Student: The target is the MPN domain of UPF0758 protein PFLU_5982 from Pseudomonas fluorescens: VLESPKAVRDYLKAMLRHEPHEIFGCLFLDSRHRVLGFEALSQGTIDAAMVYPRQVVKRALAYNAAALILCHNHPSGSLEPSAADRKLTKLLQKALEVVDVRVLDHIIVGDGDPLSMAEYGWL

The starting binder is a nanobody: QVQLVESGGGVVQPGRSLRLSCAASGFSSGIADMGWYRQAPGKQRELVARIQDFLNKENYADSVKGRFTISRDNSKNTMYLQMNSLKPEDTAVYYCAALALIRIDDIKMHWGQGTQVTVSS

Structure prediction before any mutation:
């Protein structure tokens, strides 16, 4: 099944596509995939190292989330996940697994239809 | 049930100002991106301005940048559109809208009934 329905991809594109800086965000979900909240976790840098697993875990627990979707934009318009994007995604997935929160997908926003890393096998 | 009620429309001379208000009620949990859209006779409805809480950010159509300002009073669940330096081409019905993401596969657009803004020529 599609991990990130078209509805959420279109929403994230509308919110992030034209931002001049890379923004890393997290959509927090309950066990029925109802949206509990959406937060920008890092702004103003292009380096994913500014996203710390302990902060994501802290916010997931505060929402009592069962799952989440990661997202970020590439101001260049590229949909290609970088090596840093892939490394961060794995790190967050491992950290959240310890607290029973599933990372459903990581959505990359650029020129064209947003890319689902889960759909392409990166998760 | 989400309800959006607009007010503040009217007839004004070019160069003058109007302030639109949108009172929102009935919002459940989830995310709501709120904004103003307008529709002139014979034209498609277009986005005028949008505000998103999680980025604390406003977006404007190019045609209104520098003239219109969107703001939101979360304590009153009210959104405003300050429209300065109005032009005849701003004449339209203005709609308050909320795009709610309740579940990852459930996006709902909620609309107000609209308020007429007429800039006399």

How does it sit?

Tutor: Every structure and binding outcome here is a computer prediction, with nothing measured. Numbering is sequential along each chain, rather than by an antibody scheme.

The binder's CDR3 makes backbone hydrogen bonds from Ile102 to target Val35 and from Ile104 to target His33, while Ile104's side chain nestles among target Pro5, Val8, Leu29 and Ile69. Binder Ile31, Asp33, Leu99, Leu101 and Ile107 surround the target's helical Tyr11. In CDR2, Phe54 rests on target Met15 and Phe38, and Lys57 forms a salt bridge with target Glu19.

Student: Is predicted binding preserved, improved, or reduced following Phe54→Leu + Ile107→Leu in the binder?

Tutor: Improved. Leu54 keeps target Met15 and Phe38 and adds Leu16, while Leu107 keeps target Ala7 and Tyr11 and adds Asp10. Leucine may fit this helix better, though neither substitution can be credited alone. This becomes the parent, the design that later steps build on.

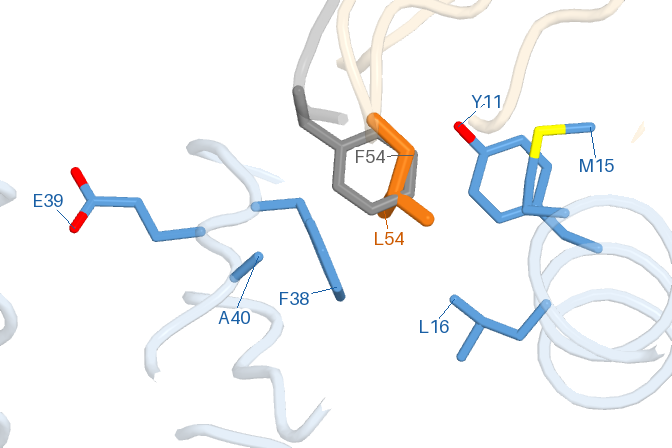
Phe54→Leu, with the old side chain gray, the new one orange, and target residues including Met15, Leu16 and Phe38 blue. Throughout, dashed lines are the polar contacts of just the one model drawn; the text counts only contacts that most of the models share.

Student: So if I introduce Gly30→Ser + Ile102→Gly, does predicted binding go down?

Tutor: Yes, it drops sharply. Both original residues hydrogen-bond to target Val35 through their backbones, and the variant has no reliable placement. Changing backbone flexibility at both points might disturb that pairing. The parent stays.

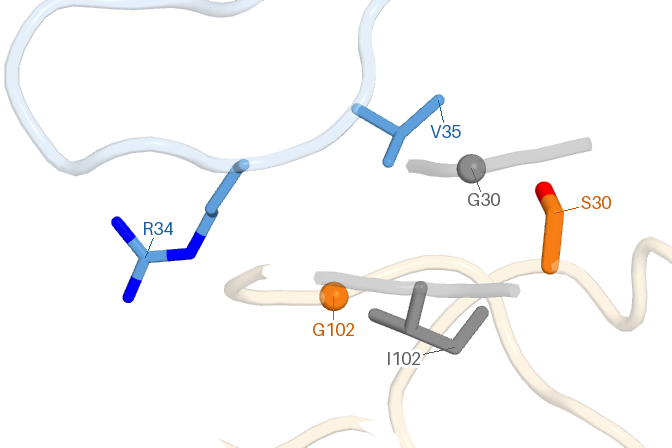
Gly30→Ser + Ile102→Gly beside target Arg34 and Val35.

Student: If the binder carried Ser29→Phe + Leu54→Phe + Ala100→Arg + Ile102→Gly, would its modelled binding get stronger?

Tutor: No, it would weaken greatly. In the parent, Ser29 grazes target Arg34 and Val35, Leu54 covers the Met15 patch, Ala100 has no lasting contact, and Ile102 pairs with target Val35. No trustworthy complex emerges, so the cause is unresolved.

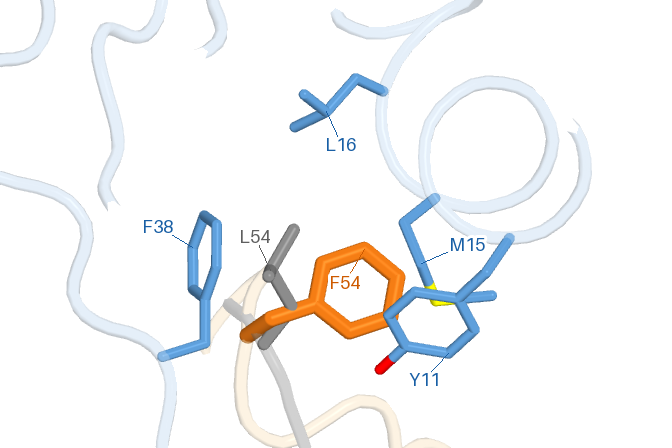
Leu54→Phe overlaid on the parent's pose, near target Tyr11, Met15, Leu16 and Phe38.

Student: What happens to predicted binding following Asp53→Leu + Met109→Glu?

Tutor: It improves, and both are carried forward. Neither position steadily touches the target before or after. Elsewhere, binder Ser29 gains a hydrogen bond to target Leu36's backbone and binder Ala32 meets target Tyr11 and Met15, while binder Gly30 and Ile31 lose target Val35. The benefit may be indirect, through loop shape.

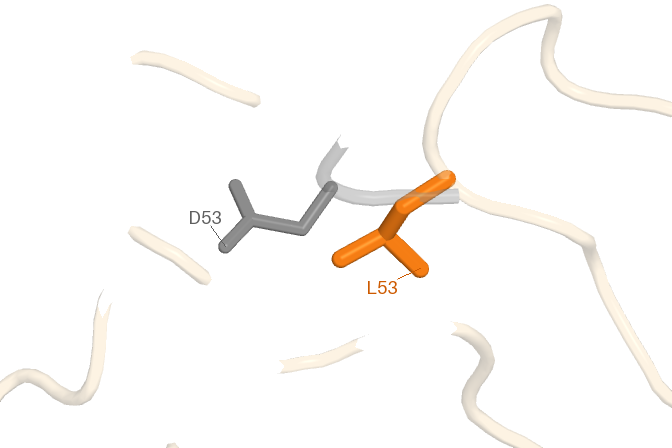
Asp53→Leu, with no target residue near enough to draw.

Student: So with Glu58→Ile + Ile102→Gly + Asp106→Glu, does computed binding go down?

Tutor: Yes, it drops. Position 58 remains out of contact, Gly102 keeps the backbone bond to target Val35, and Glu106 loses aspartate's faint touch on target Ala7. The binder shifts, gaining contacts at target Arg34, His18 and Ala14 but surrendering those its Ser29 and Ala32 just acquired. The parent stands.

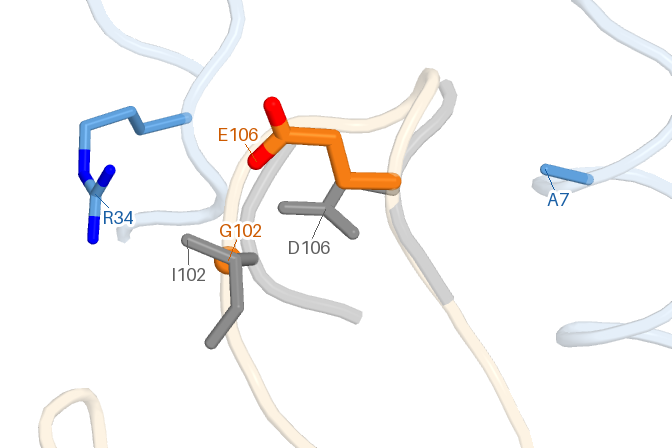
Ile102→Gly + Asp106→Glu with target Ala7 and Arg34.

Student: Would Leu99→Ile + Ala100→Pro be expected to strengthen binding?

Tutor: No, it would be far weaker, with no convincing bound arrangement. The parent's Leu99 only brushes target Ala14 and its Ala100 holds nothing, so direct contacts explain little. Proline restricts the backbone and might distort CDR3.

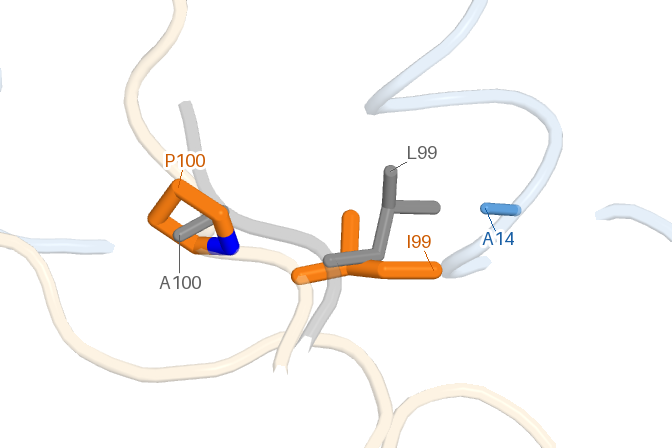
Leu99→Ile + Ala100→Pro overlaid on the parent's pose, beside target Ala14.

Student: Is modelled binding preserved, improved, or reduced following Leu99→Ile + Ile102→Gly?

Tutor: Reduced, so neither is kept. Ile99 reaches target Tyr11 and Gly102 still pairs with target Val35, but the binder moves. Its hydrogen bonds from Ser29 and Gln52 to the backbones of target Leu36 and Met15 disappear, and new CDR2 packing apparently fails to compensate.

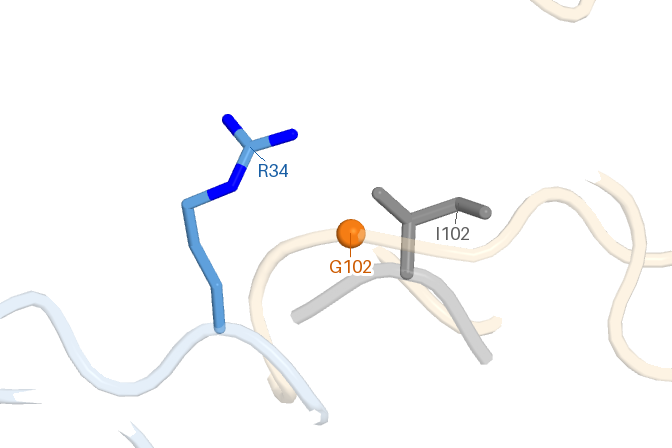
Ile102→Gly near target Arg34.

Student: If I introduce Gln52→Leu + Ile102→Gly, does predicted binding fall?

Tutor: Yes, steeply. Leu52 lies against target Tyr11, Ala14 and Met15, but its side chain cannot make glutamine's hydrogen bond to the Met15 backbone. Gly102 keeps its backbone bond, yet the binder shifts and its Leu54 leaves target Met15. Extra hydrophobic contact is no guarantee of a better fit.

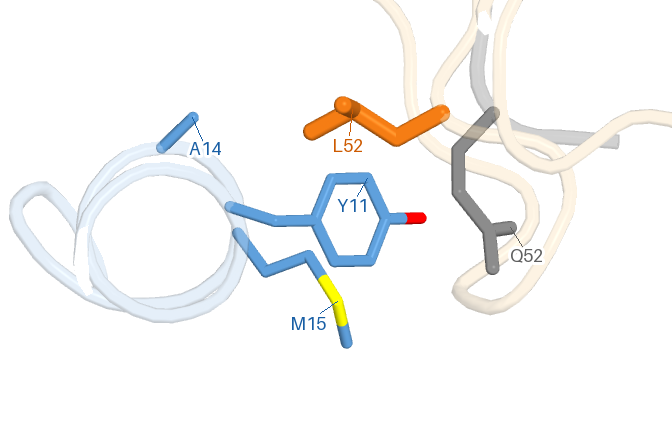
Gln52→Leu with target Tyr11, Ala14 and Met15, the parent overlaid on the new pose.

Student: If the binder carried Glu58→Ile + Leu99→Ile, would computed binding get stronger?

Tutor: No, it would weaken instead. Position 58 stays unengaged, and position 99 loses its light touch on target Ala14. Binder Lys57 gains a salt bridge to target Glu19, while binder Ala32 and Leu107 lose target Met15 and Asp10, respectively. These mixed changes give no clear explanation, and the parent remains.

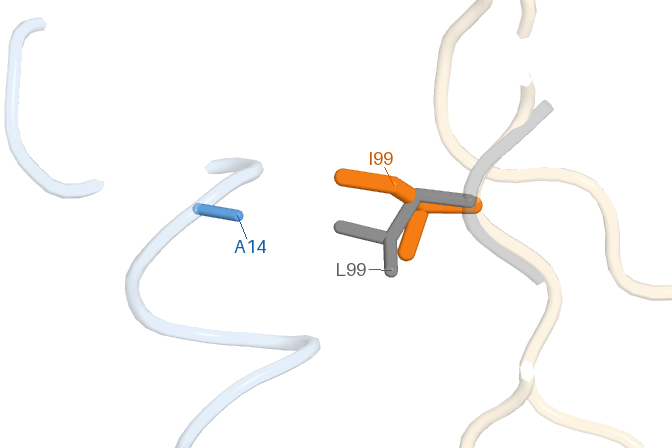
Leu99→Ile beside target Ala14.

Student: How does predicted binding fare following Ser28→Thr + Ser29→Phe + Leu99→Ile?

Tutor: It improves, giving a new parent. Previously unengaged, position 28 now hydrogen-bonds to target Val35's backbone, while Phe29 gives up serine's bond to target Leu36. Binder Ile31 gains target Tyr11, Gly37 and Phe38. Neither Phe29 nor Ile99 holds a steady contact, so a rearranged CDR1 is a plausible reason.

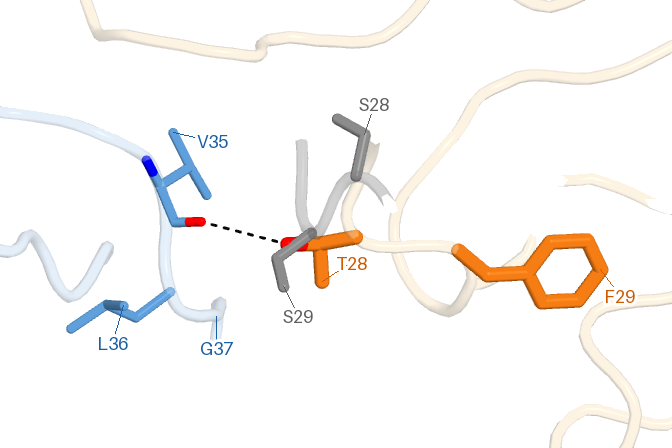
Ser28→Thr + Ser29→Phe with target Val35, Leu36 and Gly37, the previous parent overlaid on the new pose.

Student: So if I add Glu58→Ile + Ile102→Gly, does expected binding go down?

Tutor: Yes, by a lot, and the binder finds no dependable position. In the parent, Glu58 has no steady partner and Ile102 bonds through its backbone, so lost side-chain contacts don't explain it. Glycine may loosen this version of CDR3.

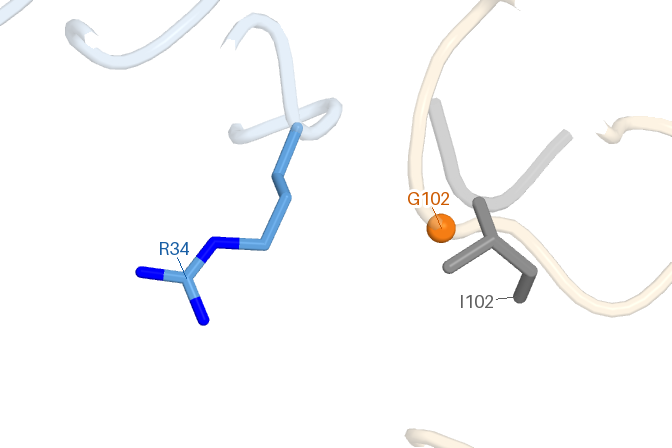
Ile102→Gly alongside target Arg34.

Student: Would Leu54→Phe + Ala100→Arg + Ile102→Gly make modelled binding stronger?

Tutor: No, much weaker. Phe54 adds target Leu12 and Leu16 to leucine's Met15 and Phe38, and Arg100 forms a new salt bridge with target Glu39, though near the like-charged target Arg59. Gly102 pairs with target Ala40 instead of Val35. These contacts belong to a different, apparently poorer, binding arrangement, and the parent is retained.

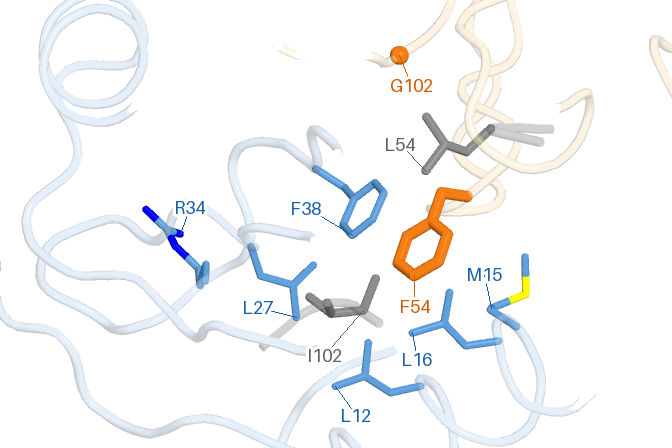
Leu54→Phe + Ile102→Gly with target residues including Leu12, Met15, Leu16 and Phe38.

Student: Is predicted binding preserved, improved, or reduced following Ile31→Asn + Gln52→Leu + Asn56→Arg + Ile102→Gly?

Tutor: Improved, and all four enter the parent. Asn31 releases target Tyr11, Gly37 and Phe38. Leu52 skims target Met15 just as glutamine does, Arg56 newly grazes target Phe38, and Gly102 retains target Val35. Binder Asp33 gains packing and a hydrogen bond with target Tyr11, and binder Arg50 bonds to target Ala14's backbone.

Leu52 with Gly102 fares badly on an earlier parent, so context evidently matters. Perhaps removing Ile31 lets other residues settle around target Tyr11, but no step isolates that.

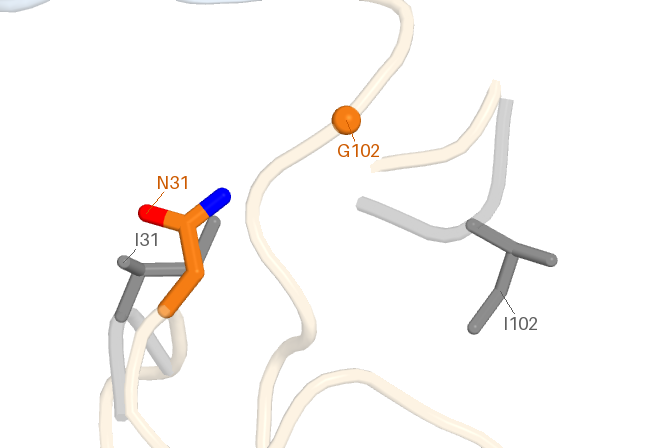
Ile31→Asn + Ile102→Gly, the previous parent overlaid on the new pose, with no target residue near enough to draw.

Student: So with Arg50→Tyr + Leu55→Lys + Leu101→Asp, does computed binding go down?

Tutor: Yes, drastically, leaving no credible complex. The parent's Arg50 bonds to target Ala14, its Leu55 covers target Met15 and Phe38, and its Leu101 leans on target Tyr11. Putting charges against those largely nonpolar surfaces is probably costly, though losing the arginine may contribute.

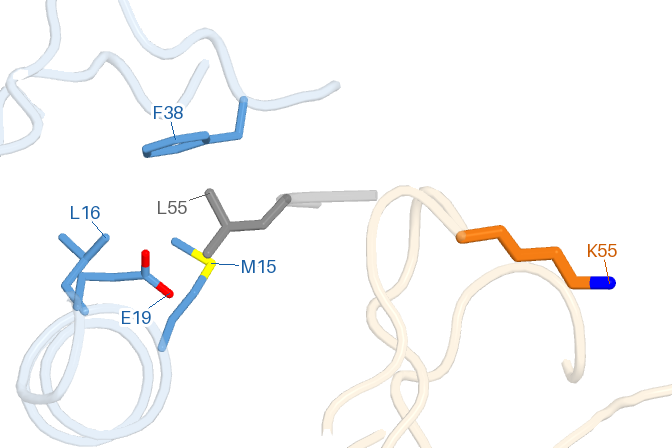
Leu55→Lys overlaid on the parent's pose, near target Met15, Leu16, Glu19 and Phe38.

Student: If the binder carried Leu52→Trp + Leu55→Phe + Ile104→Arg + Asp106→Thr, would predicted binding get stronger?

Tutor: No, it would weaken severely, with no reliable docking. The parent's Leu52 and Asp106 make only glancing contacts, but its Ile104 sits among target Pro5, Val8, Leu29 and His33. A long, charged arginine probably suits that mostly hydrophobic site poorly, and larger rings at 52 and 55 could crowd target Met15.

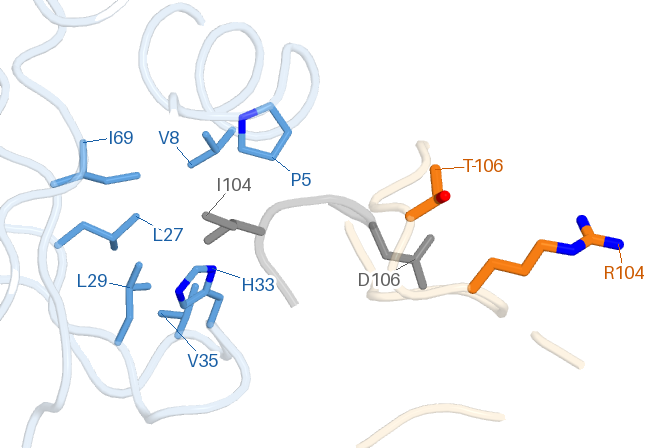
Ile104→Arg + Asp106→Thr overlaid on the parent's pose, with target residues including Pro5, Val8, Leu29 and His33.

Student: Which design comes out best, and what does this target want?

Tutor: The parent formed by Ile31→Asn + Gln52→Leu + Asn56→Arg + Ile102→Gly, confidently placed and predicted to bind far better than the start: QVQLVESGGGVVQPGRSLRLSCAASGFTFGNADMGWYRQAPGKQRELVARILLLLRKENYADSVKGRFTISRDNSKNTMYLQMNSLKPEDTAVYYCAAIALGRIDDLKEHWGQGTQVTVSS

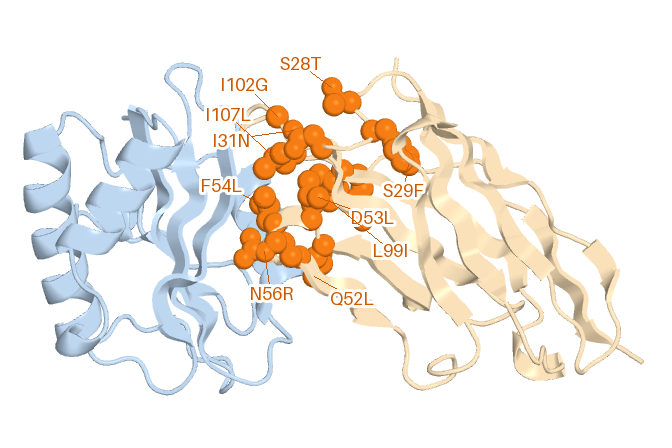
The final complex, with the target pale blue, the binder pale orange, and side chains that differ from the start as orange spheres.

Tutor: The predictions favor aliphatic side chains in three places: binder Leu54 and Leu55 over target Met15 and Phe38; binder Ile99, Leu101 and Leu107 around target Tyr11; and binder Ile104 against target Pro5, Val8 and Leu29. They also favor backbone pairing from binder 102 and 104 to target Val35 and His33. Binder Asp33, Arg50 and Lys57 supply polar links to target Tyr11, Ala14 and Glu19, respectively.

They argue against charges at binder 55, 101 and 104, proline or arginine at 100, and restoring phenylalanine at 54, although each appears only alongside other substitutions. Glycine at 102 calls for caution: it can keep the backbone pairing, but accompanies weaker predicted binding in every combination except one.